The target is a DUF2442 domain-containing protein from the Terrabacteria group.

Target sequence: MEYLPCVVQALAGDDFTVYAYFSDGSVRRADIKPLIEQGGVFAQLSDEDFFSSRLTVMNGAVAWDVAGNHDETSCVDLDPWNMYETCECVADPLAEDAA

Starting minibinder: GLKVLARKLSDNALPMRITDDEGNHVYIVIILKDGKYVARISQYMKAYKDKGLKKLIEKYGEEKIKEKFVEVAMKELGMSYEEAKKLFEDLVNQ

Co-folded model of the target and the binder:
Amino acid sequence: MEYLPCVVQALAGDDFTVYAYFSDGSVRRADIKPLIEQGGVFAQLSDEDFFSSRLTVMNGAVAWDVAGNHDETSCVDLDPWNMYETCECVADPLAEDAA
Amino acid sequence: GLKVLARKLSDNALPMRITDDEGNHVYIVIILKDGKYVARISQYMKAYKDKGLKKLIEKYGEEKIKEKFVEVAMKELGMSYEEAKKLFEDLVNQ
Repeated sequence: MEYLPCVVQALAGDDFTVYAYFSDGSVRRADIKPLIEQGGVFAQLSDEDFFSSRLTVMNGAVAWDVAGNHDETSCVDLDPWNMYETCECVADPLAEDAA
Repeated sequence: GLKVLARKLSDNALPMRITDDEGNHVYIVIILKDGKYVARISQYMKAYKDKGLKKLIEKYGEEKIKEKFVEVAMKELGMSYEEAKKLFEDLVNQ
């Protein structure tokens, strides 16, 4: 069966950055500022505290719990396959260097 | 041709990706919440408004895309045809 990208952890970095941890062990870094500046559903994330505090994982995707009640049907989320294919693969920002 | 990948994450969540040979794709999540199924489309990192569900429907016809969606929903979640059809109709109208 082909790998269907699945996010297992999301971490907010500085300046509207997200680190998405995929079930294959890889990590992707995404800059959310362009989406926020574009408006629409992402405009509500323009407050950095709201951005970081509502960031979570829902149904295998990076998501923001904008309603604050973990409602998976009304969250704003990002296509994990799109993130897996287009976002920069980076070292785990939380990893202790074991080398 | 059209290809569907789906993997049930839990009893409450079924993501699927419908894609073609040219990179057009949509990522759909079917969610069971409070005894009701809801389907929604995940957002792209880039603003490609023509790369999602609407692009696939334009290229292949709504009926063919519906058939792929319905087949997976029935197979993986045990929906009736009418439930899956209604869910697809709701999704298209979002």

Every structure and effect on binding here is a computational prediction, not a measurement.

The first mutant, with R7W, P15M and S42R in the binder, is expected to have lower affinity for the target. S42 originally hydrogen-bonds to target D77 and rests against D79, while the other two positions only graze the target. The mutant has no reliable bound structure. Arginine may be too bulky for the serine's place despite the acidic neighbors, and the starting design remains the running best.

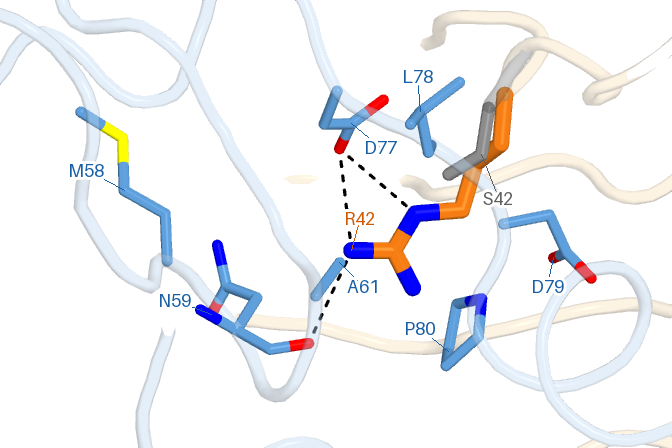
S42R beside target D77, L78 and D79, with the old side chain in gray, the new one in orange and target residues in blue. Dashes in these pictures mark polar contacts in a single prediction; the text follows the consensus of the predictions, so the two can differ.

The R17N and M45Y variant's predicted affinity rises above the running best. N17 gives up a salt bridge to target E85 but still touches W81. In the binder's loop, Y45 loses methionine's contacts with target L78 and M83, keeps A30, I32, L35 and C87, and adds a hydrogen bond to the D31 backbone. A ring tipped with a hydroxyl plausibly suits this greasy patch with a polar edge. Both mutations carry forward.

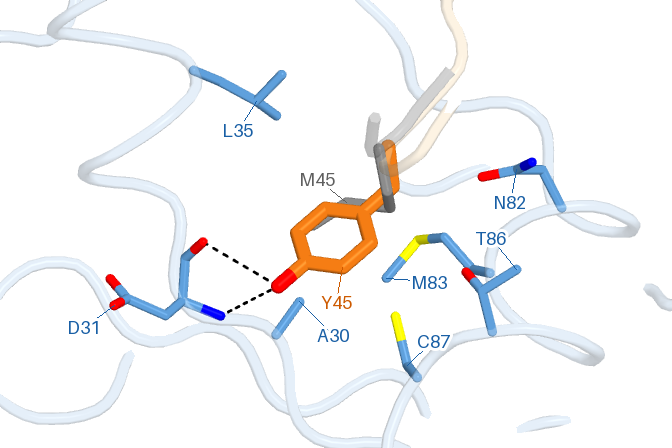
M45Y among target A30, D31, L35 and C87.

Binding with T19E, H25Q and A47E is predicted to improve greatly. E19 reaches target W81, where threonine had no steady contact. Q25 keeps histidine's hydrogen bond to target D79 and its contact with W81, though not N82, and position 47 has no lasting partner before or after. Binder L5 and P15 also settle against target W81 and L4, respectively. Fuller coverage of the tryptophan may explain the gain, and all three mutations are kept.

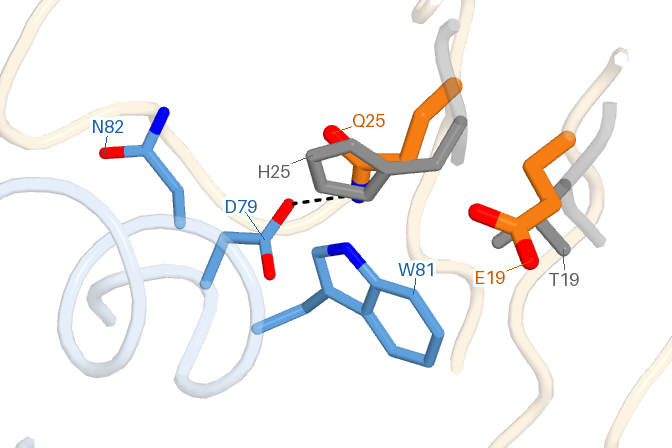
H25Q and T19E near target D79, W81 and N82.

Putting S42E and Y48A in the binder is expected to lower affinity sharply, and no convincing complex forms. Glutamate would bring negative charge to the serine's spot beside target D77 and D79, while alanine removes the ring that lies against target T86. Either could be responsible, and neither is kept.

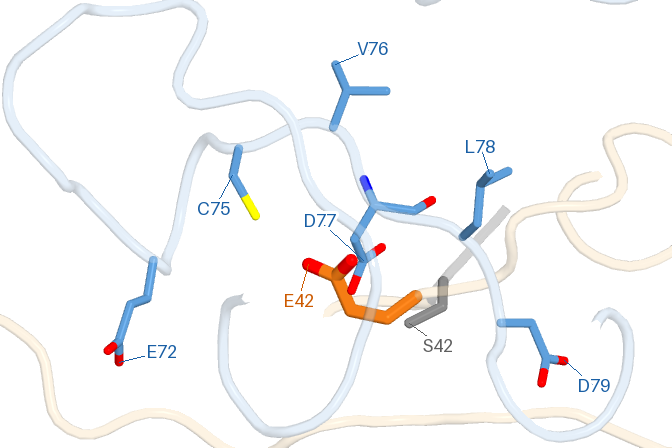
S42E laid onto the earlier design's pose, near target D77, L78 and D79.

The E19D, R40Q and Y44M variant's modelled affinity sinks far below the running best. The shorter D19 no longer reaches target W81. Q40 retains a hydrogen bond to the target's E72 backbone but loses arginine's salt bridge to D77 and its packing against T73. M44 touches target N82 but lets go of D79. New contacts elsewhere apparently cannot compensate, and the mutant is dropped.

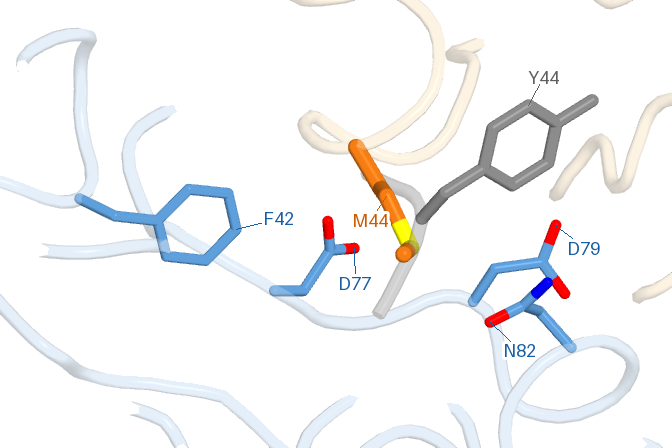
Y44M with target F42, D77, D79 and N82.

Predicted binding with R7K, L9K and Y45S worsens greatly. K7 loses a hydrogen bond to the target's L4 backbone, although K9 adds a contact with target C6. S45 gives up tyrosine's packing against target A30, I32 and C87, along with the bonds to D31 and N82. Serine is probably too small to fill that patch. The running best stands.

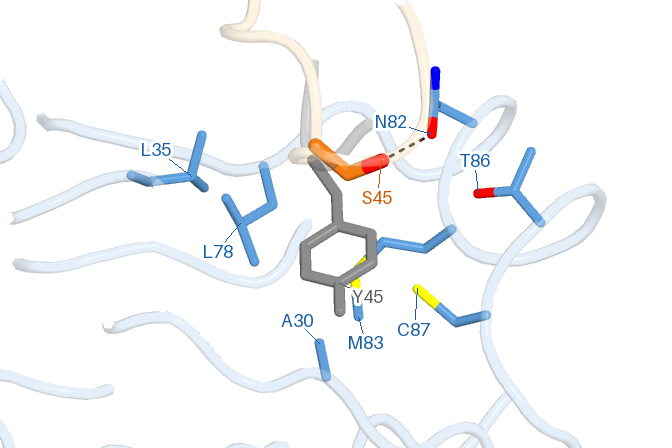
Y45S near target A30, L35, N82 and C87.

Making V29R and Y48R in the binder is expected to lower affinity. R29 gains a salt bridge to target D77 and hydrogen bonds to the M58 and N59 backbones, while R48 trades packing against target T86 for a salt bridge to E85. However, binder L5 and E19 lose target W81, and binder Q25 loses its bond to target D79. Those losses may outweigh the new charge pairs, and both mutations are discarded.

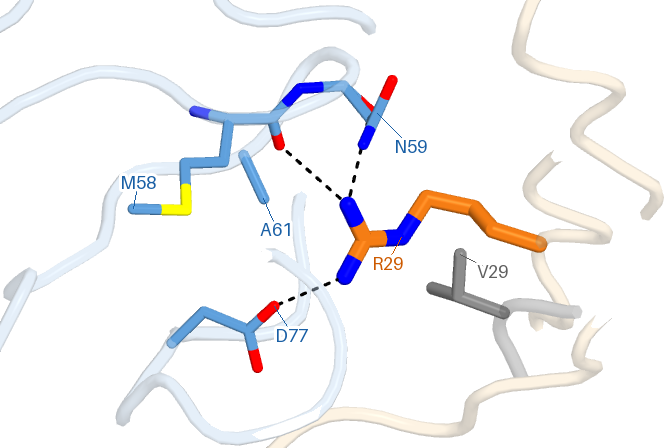
V29R beside target M58, N59, A61 and D77.

The I31F, R40I and Y48N variant's computed affinity falls far below the running best. F31 touches target E72 and T73 just as isoleucine does. I40, however, cannot reproduce arginine's salt bridge to target D77 or its hydrogen bond to the E72 backbone, and N48 loses target T86. These two look like the likelier causes, and none of the three is kept.

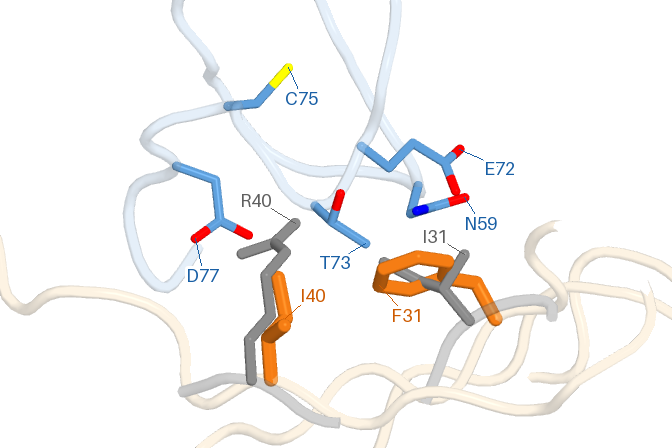
R40I and I31F near target E72, T73 and D77.

Binding with A6F, Y27W and R40F is predicted to worsen severely, with no dependable placement of the binder. In the running best, A6 only brushes target L4, whereas Y27 lies against target L4, D79 and P80. Tryptophan may crowd that site, and F40 has no charge to pair with target D77. The mutant is set aside.

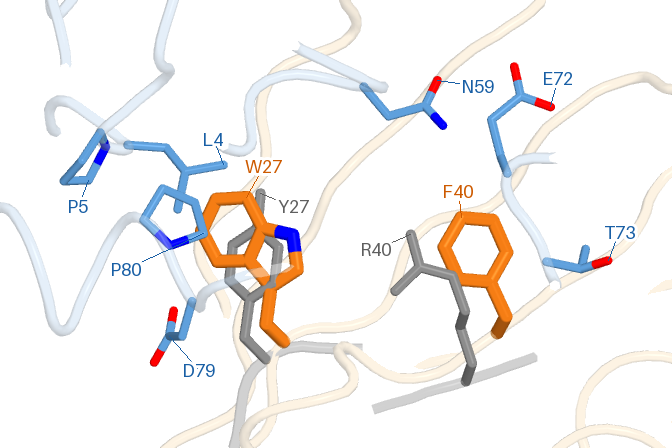
Y27W and R40F with target L4, E72, T73, D79 and P80.

Together, K33L, S42P, Y44Q and Y45V in the binder are expected to lower affinity steeply. They remove the lysine that pairs with target D71, the hydroxyl that bonds to D77 and two rings that pack against the target. Proline may also distort the loop. With no trustworthy complex to inspect, these effects cannot be separated, and all four mutations are dropped.

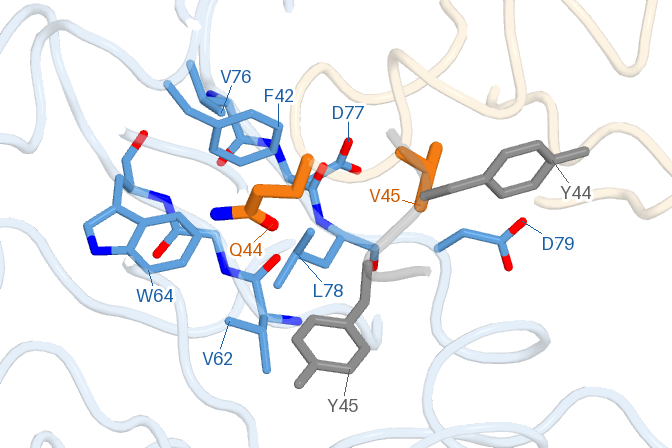
Y45V and Y44Q laid onto the earlier design's pose, with target F42, D77, L78 and D79.

The A13V, E19R, V72A and V92I variant's predicted affinity climbs above the running best. V13 packs against target N59, which alanine only skims. R19 stays on target W81 and adds a salt bridge to E2. Since glutamate and arginine both reach the tryptophan while threonine and aspartate do not, length seems to matter more than charge for that contact. Binder positions 72 and 92 sit in helices with no steady target contact, so their role is unclear. All four mutations carry forward.

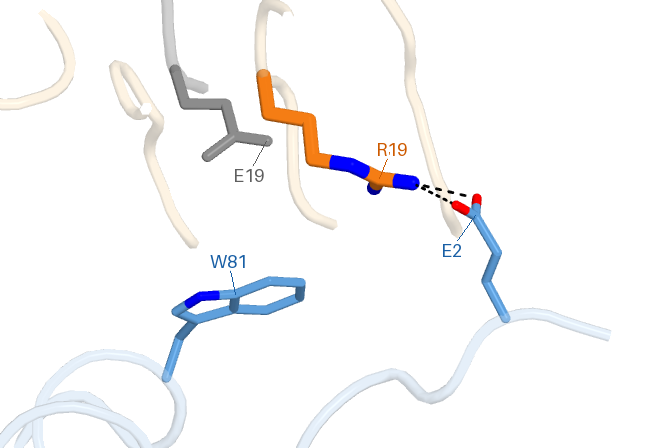
E19R with target E2 and W81.

Modelled binding with Y27Q and Q43I worsens greatly, leaving no well-defined complex. Y27 now covers target L4, D79, P80 and W81 and hydrogen-bonds to the P5 backbone, a spread glutamine is unlikely to match. Q43 rests on target V41 and F42 and pairs backbone to backbone with D77 and D79, which a branched isoleucine might disturb. Neither mutation is kept.

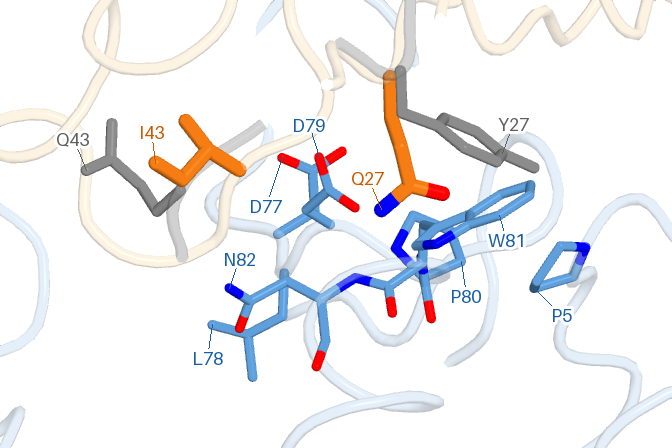
Y27Q and Q43I laid onto the earlier design's pose, near target P5, D77, D79, P80 and W81.

Introducing K33R, Q43N, Y45H and Y48S into the binder is expected to lower affinity by a wide margin. R33 moves its salt bridge from target E72 to D71, and N43 loses target V41 and the backbone bond to D79. H45 leaves the target's A30, I32 and C87 patch for D79, while S48 loses tyrosine's hydrogen bonds to target N82 and E85. The loop appears to lose much of its grip, and the running best is unchanged.

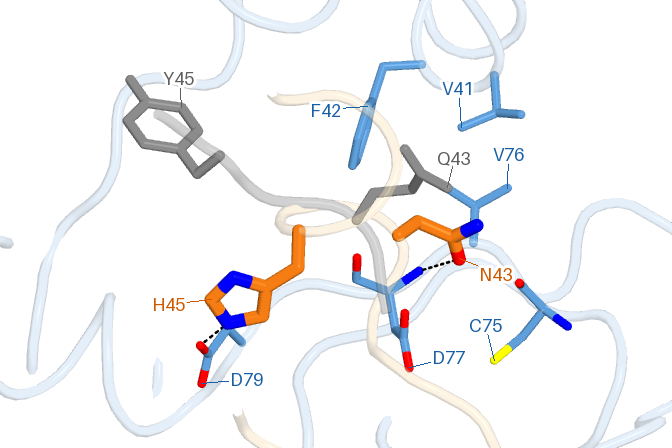
Y45H and Q43N near target V41, F42, D77 and D79, with the old binder laid onto the new pose.

The Y27R, R40P and Y45L variant's expected affinity drops far below the running best, and its position on the target is uncertain. It lacks the ring over target P80, the salt bridge to target D77 and the hydroxyl that reaches target D31. Proline could also disrupt the strand that holds position 40. The mutant goes no further.

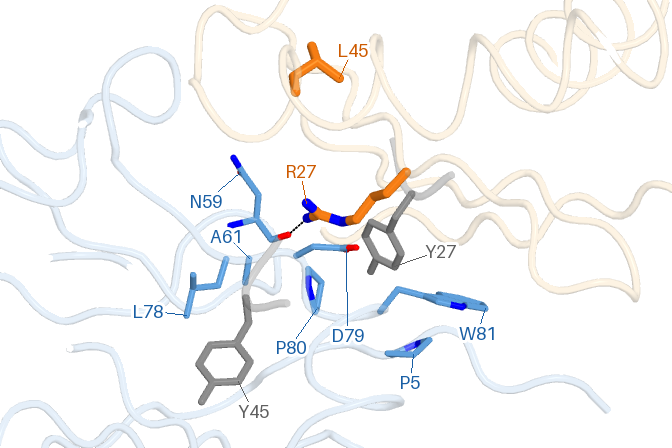
Y27R and Y45L with target P5, L78, D79, P80 and W81.

Binding with M16W and Y48R is computed to worsen sharply, with no credible bound arrangement. M16 barely meets target L4, while Y48 hydrogen-bonds to target E85 and the N82 backbone. The earlier mutant containing Y48R suffers less, so the bulky W16 or the changed background may add to the damage, though the contacts cannot say. Both mutations are discarded.

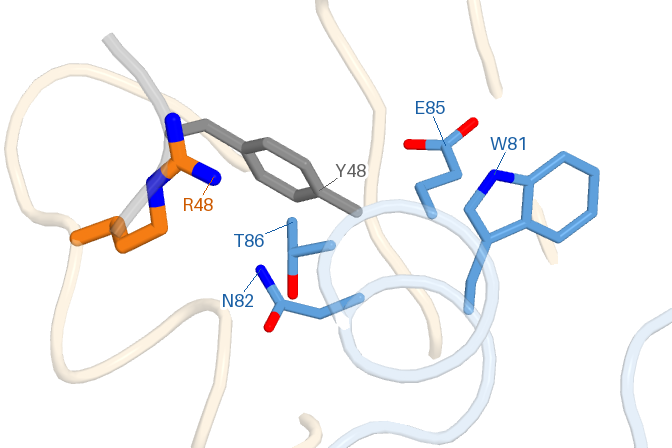
Y48R laid onto the earlier design's pose, beside target W81, N82, E85 and T86.

Placing L5P and Y45N in the binder is expected to lower affinity greatly, again without a reliable complex. L5 lies against target E2 and L4, and proline would probably disturb its strand. Asparagine seems too small and polar to replace Y45 against target A30, I32 and C87. Neither mutation is kept.

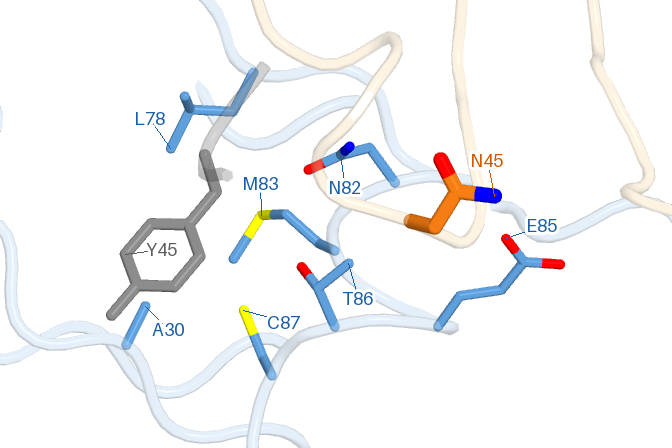
Y45N laid onto the earlier design's pose, near target A30, N82, M83 and C87.

The best design overall carries A13V, R17N, T19R, H25Q, M45Y, A47E, V72A and V92I. It is predicted to bind far better than the starting design, through a confidently modelled interface.

Final sequence: GLKVLARKLSDNVLPMNIRDDEGNQVYIVIILKDGKYVARISQYYKEYKDKGLKKLIEKYGEEKIKEKFVEAAMKELGMSYEEAKKLFEDLINQ

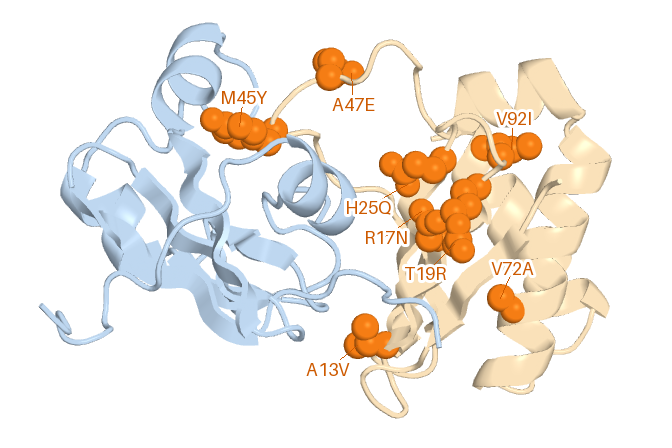
The final complex, with the target in pale blue, the binder in pale orange and side chains that differ from the start as orange spheres.

Because every mutant combines several mutations, the preferences of single positions are inferences. The predictions favor a binder that grips the target's acidic D77 to D79 stretch with arginine at 40, a small serine at 42 and backbone pairing from glutamine at 43. They also favor tyrosines: binder Y27 over target P80, Y44 against target D79 and N82, Y45 on the target's A30, I32 and C87 patch, and Y48 beside target N82 and E85. A long side chain at binder position 19 helps cover target W81, and arginine there also reaches target E2.

The predictions disfavor large or charged residues at binder position 42, replacing the arginine at 40, trading the tyrosines for smaller side chains, and putting proline in the contacting strands or loop. Extra salt bridges appear to be a poor bargain when they cost the packing around target W81.